# Reading a minibinder interface on a GIY-YIG nuclease

The target is a GIY-YIG nuclease from Marinicaulis flavus, or possibly one domain of it: MAFYVYILASKKYGTLYIGMTDDLEKRIWERKEKVLKGFTAKYDVNQLVWYEMHDTRESAFIRERSMKKWSRNWKINLIERENPDWEDLSETWSS

The starting design is a helical minibinder of 87 residues: ESLPEIFAKLADKFDELVAKAKNKKEAFKIFKKAAKFFKKLAKKIDKKISKEEYDDIMQIIEDRVKQIFEKAFGKDGNVDWEEFMNQ

This is the structural model for those sequences.
Amino acid sequence: MAFYVYILASKKYGTLYIGMTDDLEKRIWERKEKVLKGFTAKYDVNQLVWYEMHDTRESAFIRERSMKKWSRNWKINLIERENPDWEDLSETWSS
Amino acid sequence: ESLPEIFAKLADKFDELVAKAKNKKEAFKIFKKAAKFFKKLAKKIDKKISKEEYDDIMQIIEDRVKQIFEKAFGKDGNVDWEEFMNQ
């Protein structure tokens, strides 16, 4: 069973959100469809700009907690290492 | 006024206050006041929102505050964000 740590963005250099899930496609769908209506949905923080697979829940949890403490610059550097244009990585899932 | 609209107005007000801060120490005090105020507000509405929704709101607010602080005072700012969020 795979676990994911991920970063959502509202736009390039915009508001960032770090989460963890065992079902990345479902979580992103929920954020884009606003099924779980709330504060984050209002600010459109729903573009998947980075993710990382983990073999265990504990590993993903430790990673997520660490990343939430990072400066914005560290998060941005992580995103831009493999996704310099901040493309929404979920765009290919709906086709 | 809805809860998201109240938070948006509060975030805009804190953005304005931080932009007027004269130094990092003053800006940090404003951030600490913001954290305390949002914690009090969340407690008042605790019975109306889930823990997950509260945690999401707090992460978004923290990131907006970091954006403003870093723009105003440089990337690292020597701000202990863990201490800030634990107030």
């Amino acid at each position: 069973m795979a676990f994911y740590v991920y970063i959502l963005a509202s736009k390039k250099y915009g508001t960032l959100y770090i989460g963890m899930t065992d079902d990345l496609e479902k979580r992103i769908w929920e954020r884009k469809e606003k099924v779980l209506k709330g504060f984050t949905a209002k600010y459109d923080v729903n573009q998947l700009v980075w993710y990382e697979m983990h073999d265990t829940r504990e590993s993903a949890f430790i990673r997520e907690r660490s990343m939430k403490k990072w400066s914005r610059n560290w998060k941005i550097n992580l995103i831009e290492r493999e996704n310099p244009d901040w493309e929404d990585l979920s765009e290919t899932w709906s086709s | 006024e809805s809860l998201p609209e109240i938070f948006a107005k509060l975030a805009d007000k804190f953005d304005e206050l931080v932009a007027k801060a004269k130094n990092k120490k003053e800006a940090f005090k404003i951030f600490k006041k913001a954290a305390k105020f949002f914690k009090k507000l969340a407690k008042k509405i605790d019975k109306k929102i889930s823990k997950e929704e509260y945690d999401d709101i707090m992460q978004i607010i923290e990131d907006r505050v970091k954006q403003i602080f870093e723009k105003a005072f440089g990337k690292d700012g020597n701000v202990d964000w863990e201490e800030f969020m634990n107030q």

The site centers on a target strand, Leu16 to Ile18, flanked by loops carrying Thr15, Phe39 and Tyr43 and a helix carrying Arg72. The binder meets it mainly through helix 3. Nothing here is measured: structures and binding outcomes are all computed. Each round makes substitutions in the working design, the best binder so far.

## Round 1: Lys39 to Phe, Ala42 to Val, Lys66 to Gln

The binder's Lys39 and Ala42, in helix 2, make no steady target contact. Lys66, in helix 3, hydrogen-bonds to the target's Trp70 backbone and packs on Arg72, close to the like-charged Lys75. The predicted effect on binding is about nil, and the starting design stays.

The new helix 2 residues also lack steady contacts. Gln66 keeps the packing but loses the hydrogen bond, perhaps offset by reduced repulsion.

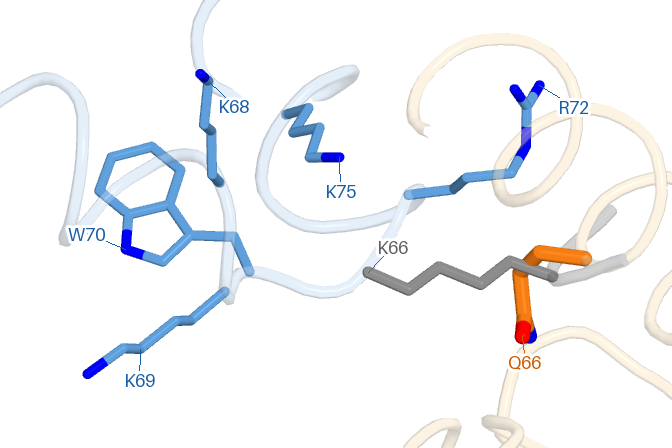
Lys66 to Gln near the target's Trp70, Arg72 and Lys75, with the old side chain gray, the new one orange and target residues blue. These views use one predicted model apiece and draw its polar contacts as dashes; the text counts only contacts that most of the models share.

## Round 2: Glu53 to Lys, Ile57 to Lys, Gln67 to Arg

Along helix 3, Glu53 has no steady partner, Ile57 packs on the target's Phe39, and Gln67 hydrogen-bonds to its Thr15 and packs on Arg72. According to the prediction, the variant holds the target far less well.

No reliable placement emerges. Adding so much positive charge opposite a basic site is a plausible cause.

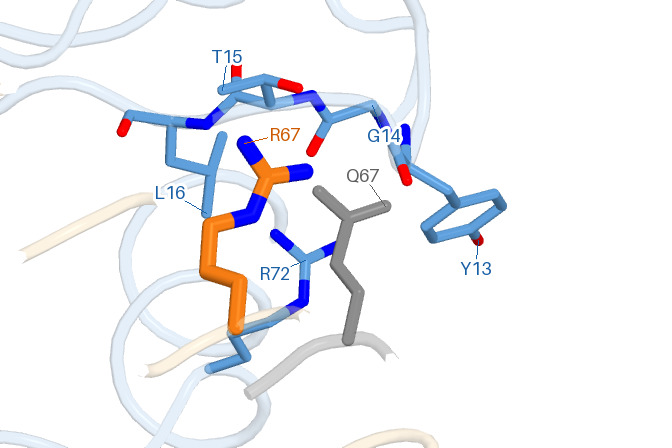
Gln67 to Arg, overlaid on the working pose, near the target's Thr15 and Arg72.

## Round 3: Gln59 to Asn, Gln67 to Arg, Glu82 to Gly

Gln59, in helix 3, packs on the target's Tyr17 and Ile18 and hydrogen-bonds to the Ile18 backbone. Gln67 meets the target's Thr15, while Glu82, in helix 4, forms a salt bridge with its Lys69. The computed consequence for complex formation is a large loss.

The pose is uncertain. Asparagine may fall short of the strand, but either accompanying substitution could contribute.

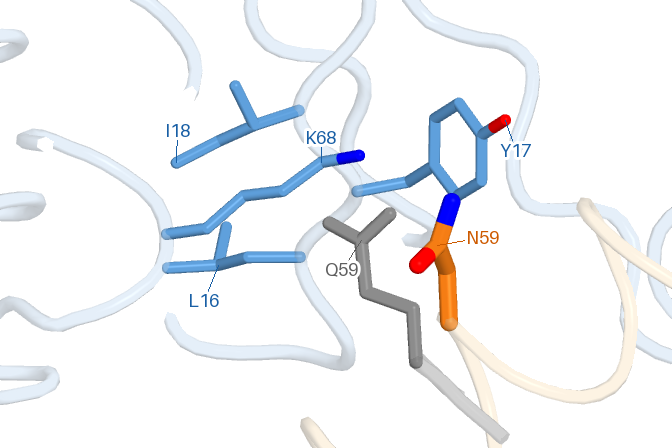
Gln59 to Asn, overlaid on the working pose, beside the target's Tyr17 and Ile18.

## Round 4: Asp63 to Trp

Asp63, midway along helix 3, packs on the target's Thr15, Leu16 and Arg72, hydrogen-bonds to the Leu16 backbone and forms a salt bridge with Arg72. This binder is predicted to bind far more weakly than the working design.

It finds no convincing pose. A bulky, neutral ring probably cannot replace a small carboxylate in this tight polar spot.

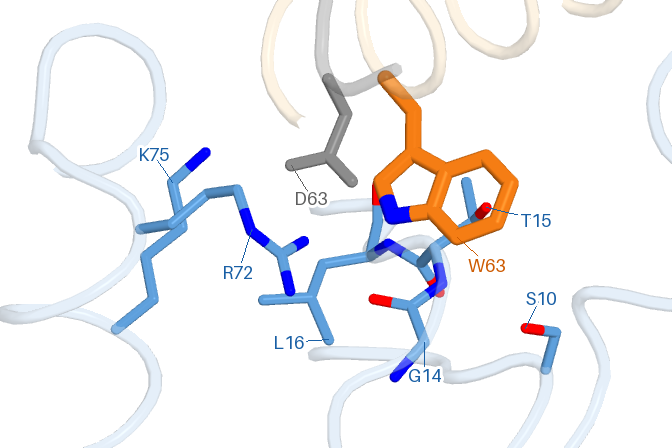
Asp63 to Trp, overlaid on the working pose, among the target's Thr15, Leu16 and Arg72.

## Round 5: Glu53 to Lys, Asp63 to Asn, Lys66 to Arg

Glu53 lacks a steady contact, while Asp63 and Lys66 both touch the target's Arg72. The model says these substitutions greatly weaken the interface.

The binder is not placed reliably. Asparagine keeps aspartate's shape but cannot form its salt bridge, a likely cost that this combination does not isolate.

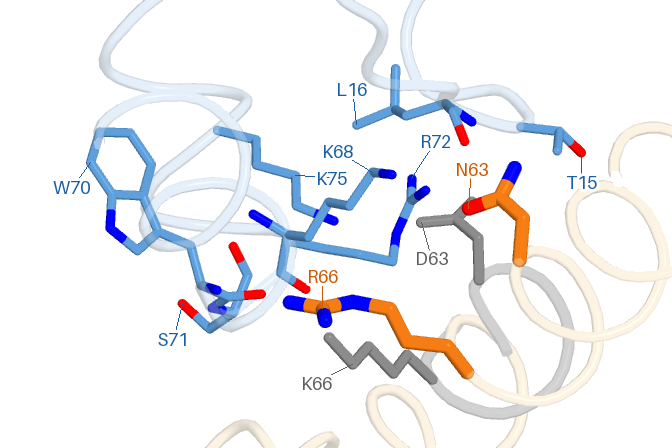
Asp63 to Asn and Lys66 to Arg, overlaid on the working pose, near the target's Leu16, Trp70 and Arg72.

## Round 6: Gln59 to Val

Gln59 lies against the target's Tyr17 and hydrogen-bonds to its Ile18 backbone. For predicted binding, the substitution is strongly unfavorable.

No dependable pose remains. Valine is short, has no side-chain hydrogen-bonding group and suits helices poorly, any of which could matter.

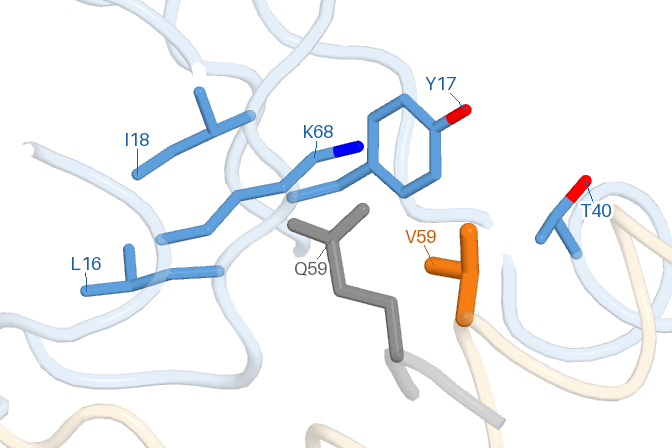
Gln59 to Val, overlaid on the working pose, facing the target's Tyr17 and Ile18.

## Round 7: Gln59 to Asn, Lys66 to Ala, Gln67 to Glu

The old residues hydrogen-bond to the target's Ile18, Trp70 and Thr15, respectively. The prediction makes this variant much worse at holding the target.

Its placement is doubtful. Asn59 recurs from round 3 and is a suspect, though the three effects cannot be separated.

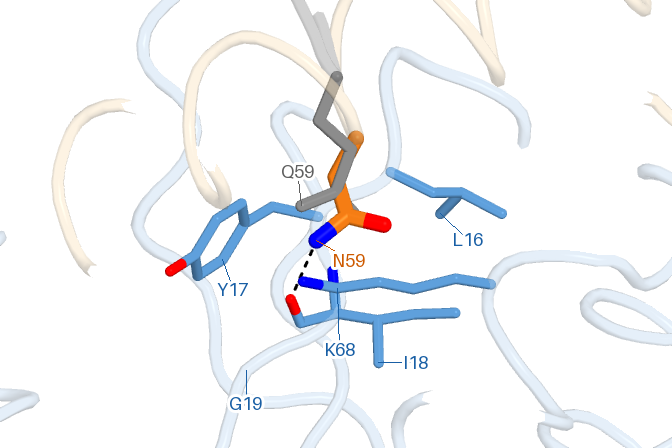
Gln59 to Asn near the target's Tyr17, Ile18 and Lys68.

## Round 8: Gln59 to Glu

Here the amide of Gln59, which meets the target's Ile18 backbone, becomes a similarly shaped carboxylate. Complex formation suffers a large predicted loss.

With no trustworthy pose, the reason must be inferred. Glutamine probably donates a hydrogen bond to a backbone carbonyl, which charged glutamate cannot do. The position appears to need both the length and the amide.

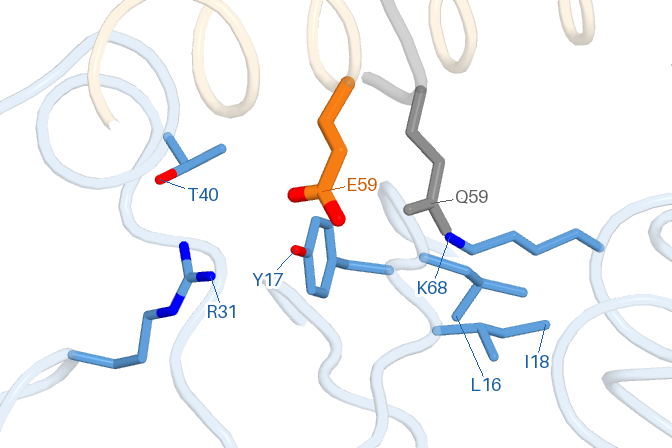
Gln59 to Glu, overlaid on the working pose, beside the target's Tyr17 and Ile18.

## Round 9: Glu52 to Lys, Ile57 to Phe, Gln59 to Asn

Glu52, early in helix 3, grazes the target's Arg27. Ile57 rests on the target's Phe39, and Gln59 on its strand. This binder is expected to bind much more weakly than the working design.

No clear pose forms. Losing Gln59 could suffice, so we learn little about the other positions.

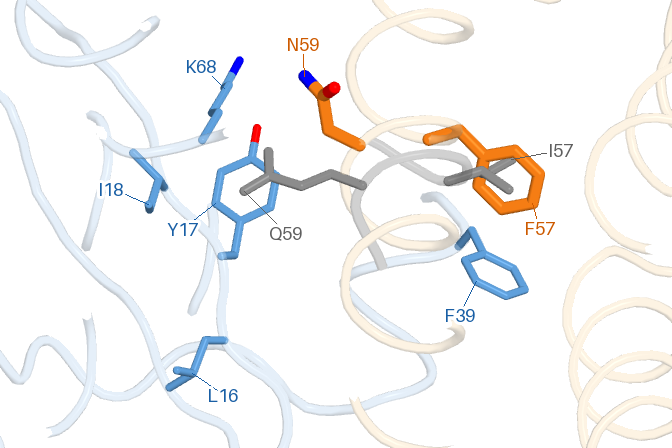
Gln59 to Asn and Ile57 to Phe, overlaid on the working pose, near the target's Tyr17, Ile18 and Phe39.

## Round 10: Pro4 to Glu, Gln59 to Arg, Asp63 to Ala

Pro4, in helix 1, only brushes the target's Phe39, whereas Gln59 and Asp63 hydrogen-bond to its strand backbone. The modelled interface weakens sharply.

The pose is again unreliable, probably because both strand anchors go at once. Arginine can donate hydrogen bonds, but is longer than glutamine and charged.

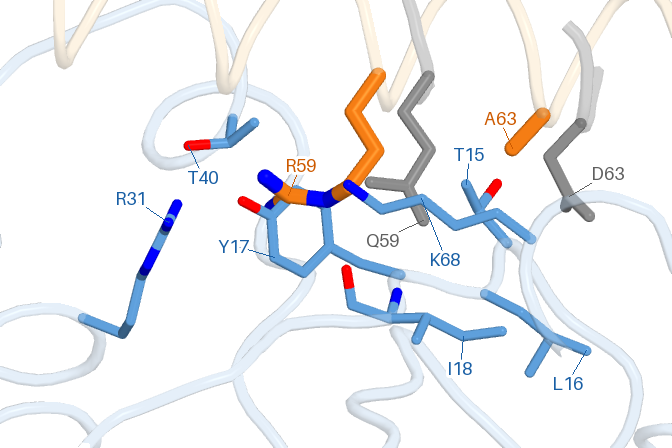
Asp63 to Ala and Gln59 to Arg, overlaid on the working pose, along the target's Thr15 to Ile18.

## Round 11: Lys66 to Leu

Lys66 touches the target's Trp70 backbone and Arg72. The substitution has essentially no effect on predicted binding, and the working design stands.

Leu66 still packs on Arg72, without the hydrogen bond. Elsewhere, the binder's Ala8 gains contact with the target's Phe39, and its Ile60 leaves the target's Thr40. As in round 1, lysine's hydrogen bond seems dispensable.

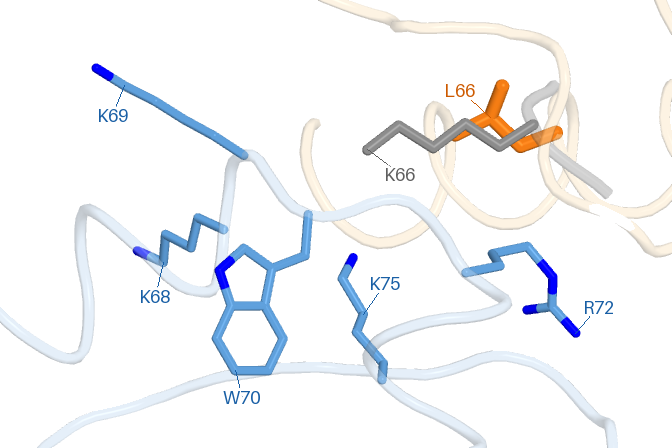
Lys66 to Leu near the target's Trp70, Arg72 and Lys75.

## Round 12: Glu53 to Asn

Glu53 sits early in helix 3 with no steady target partner. According to the prediction, the substitution makes the binder worse at holding the target.

The pose becomes uncertain, and the contacts do not explain why. Lost negative charge or a less stable helix might be responsible.

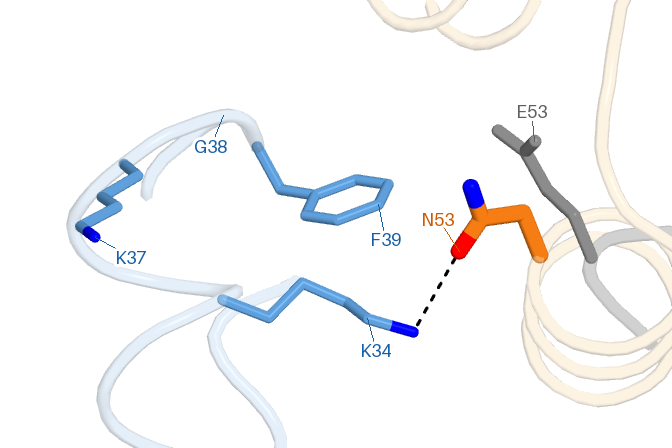
Glu53 to Asn with the target's Lys34, Lys37 and Phe39.

## Round 13: Asp63 to Glu, Arg64 to Met, Glu82 to Ala

Asp63 pairs with the target's Arg72 and Glu82 with its Lys69. Arg64, in helix 3, makes only glancing contact with the target's Thr15 and Tyr43. The predicted consequence for the complex is a heavy loss.

No secure placement results. Glu63 keeps the charge but may be too long, although the other substitutions cloud that reading.

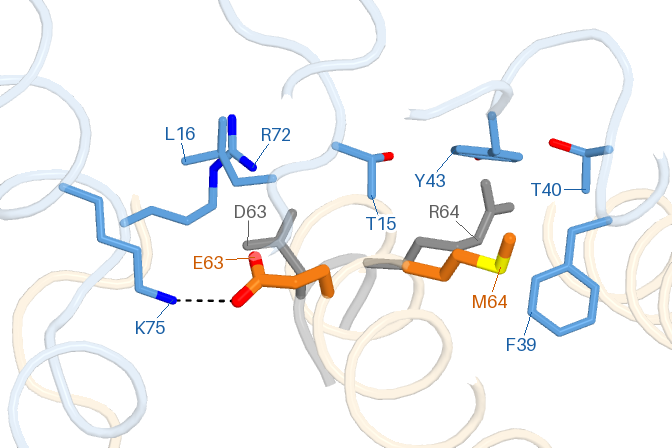
Asp63 to Glu and Arg64 to Met near the target's Thr15, Tyr43 and Arg72.

## Round 14: Arg64 to Phe

Arg64 just skims the target's Thr15 and Tyr43. This binder is predicted to bind far more strongly, and becomes the working design.

Phe64 packs on the target's Lys42 and Tyr43, and the pose shifts. The binder's Leu41 now reaches the target's Phe39, and Ile57 reaches Leu36, while binder Ile60 loses target Thr40 and binder Glu70 loses its hydrogen bond to the Arg72 backbone. The ring probably suits the tyrosine and the lysine's hydrocarbon stem, while removing a positive charge near that lysine.

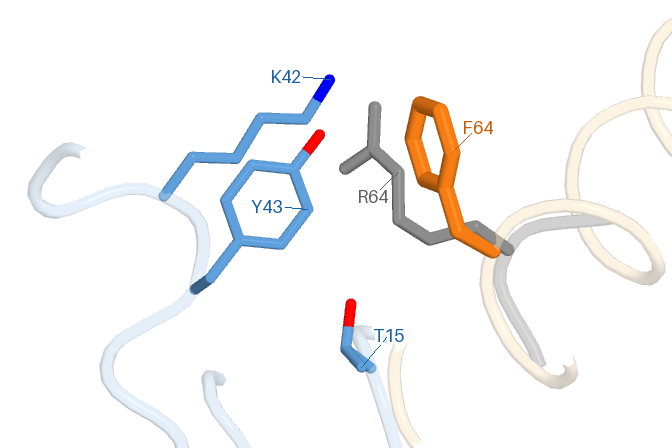
Arg64 to Phe beside the target's Thr15, Lys42 and Tyr43.

## Round 15: Phe37 to Leu, Leu41 to Phe, Gln59 to Asp

In helix 2, Phe37 packs on the target's Tyr43 and Leu41 on its Phe39. Gln59 still hydrogen-bonds to the target's Ile18. The model says the interface is severely weakened.

There is no credible pose. Aspartate lacks glutamine's reach and amide, which could account for this whatever the helix 2 changes do.

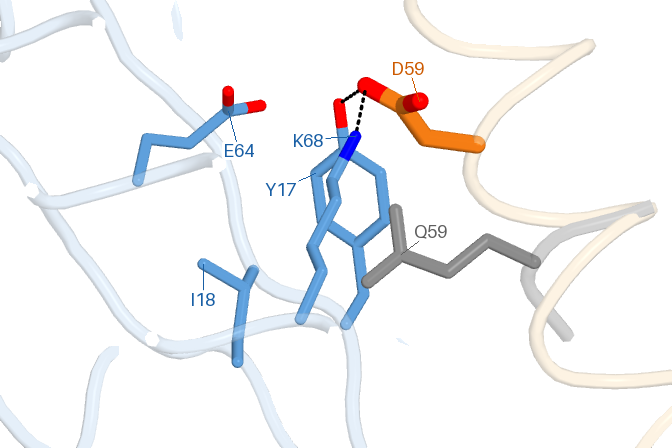
Gln59 to Asp near the target's Tyr17, Ile18 and Lys68.

## Round 16: Ile61 to Thr, Gln67 to Glu, Asn78 to Asp

Ile61, in helix 3, packs on the target's Phe39. Gln67 contacts the target's Thr15 and Arg72, and Asn78, in a loop, grazes its Ser71. The combination is favorable for predicted binding, and all three are carried forward.

Thr61 hydrogen-bonds to the target's Tyr43. Glu67 retains glutamine's contacts and adds packing on the target's Gly14, a hydrogen bond to its Thr15 backbone and a salt bridge with Lys42. Asp78 has no steady partner. Helix 2 packs more broadly on the target's loop, though Phe64 leaves Tyr43.

The new polar contacts plausibly help, but no single substitution can take the credit. Glu67 also appeared in round 7, where losing Gln59 may have masked any benefit.

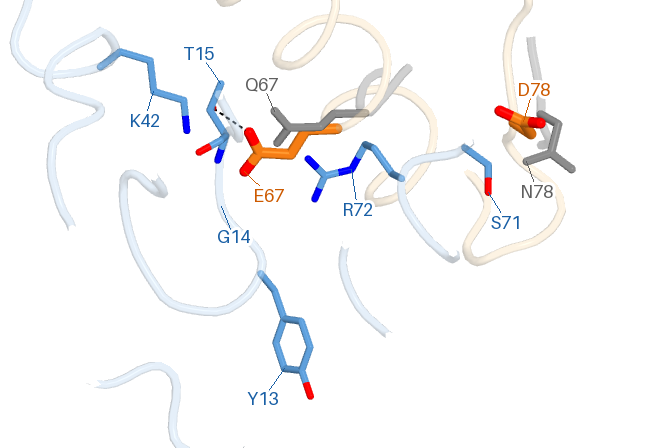
Gln67 to Glu and Asn78 to Asp with the target's Thr15, Lys42, Ser71 and Arg72.

## Round 17: Phe7 to Met, Ile45 to Ala, Glu52 to Lys

The binder's Phe7, in helix 1, and Ile45, in a loop, both pack on the target's Phe39. Glu52 now forms a salt bridge with the target's Arg27. The prediction has this variant holding the target far less well.

Its pose is unresolved. Thinner packing around Phe39 and repulsion from Arg27 are both plausible causes.

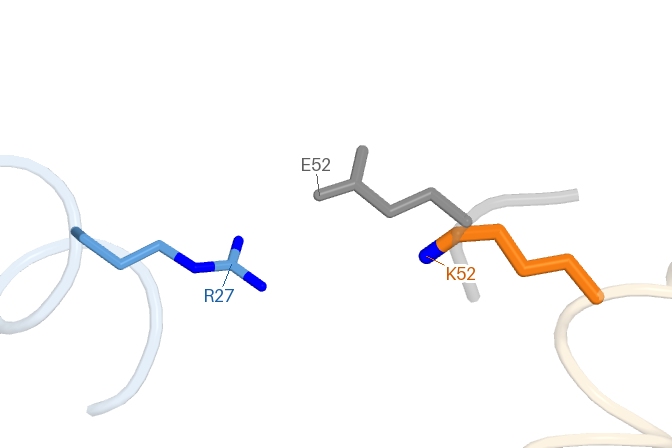
Glu52 to Lys, overlaid on the working pose, opposite the target's Arg27.

## Round 18: Phe7 to Leu, Asp56 to Pro, Glu67 to Asp

Phe7 touches the target's Phe39, Asp56 packs on and hydrogen-bonds to its Tyr17, and Glu67 spans its Thr15 and Lys42. The computed result for complex formation is a large loss.

No firm pose survives. Proline may distort helix 3, and the smaller Leu7 and Asp67 may not reach their partners.

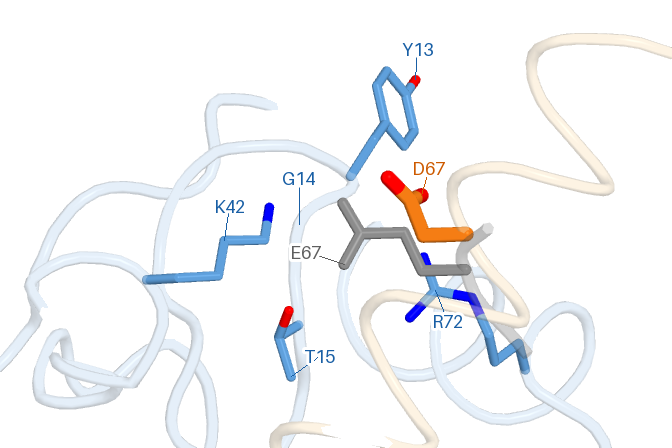
Glu67 to Asp, overlaid on the working pose, near the target's Thr15, Lys42 and Arg72.

## The resulting design

The best design overall comes from round 16 and carries Ile61 to Thr, Arg64 to Phe, Gln67 to Glu and Asn78 to Asp. It is predicted to bind far better than the start, with a confidently modelled interface.

Its sequence is: ESLPEIFAKLADKFDELVAKAKNKKEAFKIFKKAAKFFKKLAKKIDKKISKEEYDDIMQITEDFVKEIFEKAFGKDGDVDWEEFMNQ

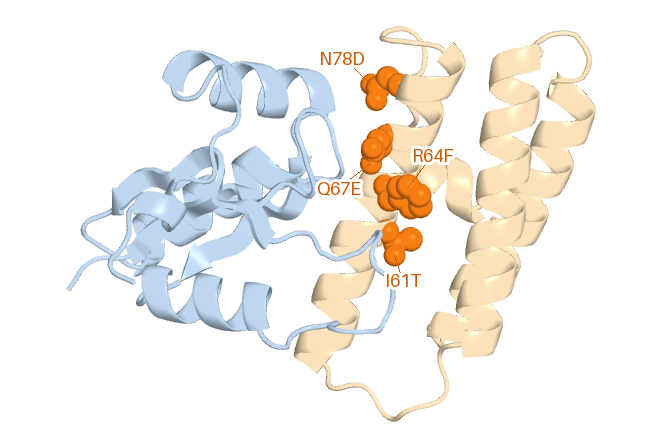
The final complex, with the target pale blue, the binder pale orange and the side chains that differ from the start as orange spheres.

## What this target wants

The predictions favor a helix anchored to the target's strand by Gln59, with its long neutral amide, and Asp63, whose short carboxylate also meets the target's Arg72. Every variant that replaces either fares far worse.

They also favor an aromatic ring at binder position 64, beside the target's Lys42, the clearest gain from a single substitution. Hydrophobic binder residues Phe7, Phe37, Leu41, Ile45, Ile57 and Ile60 cover the target's Leu36 to Val45 region, and Asp56 and Thr61 hydrogen-bond to its tyrosines. The binder's Glu52, Glu67 and Glu70 complement the target's Arg27, Lys42 and Arg72. These roles rest on modelled contacts and combined substitutions, so they are less certain.

Binder position 66 tolerates glutamine or leucine, whereas Glu53 seems worth keeping despite its lack of contacts. Above all, the predictions argue against disturbing the strand anchors and, more tentatively, against adding positive charge or proline to helix 3 or trimming the packing around the target's Phe39.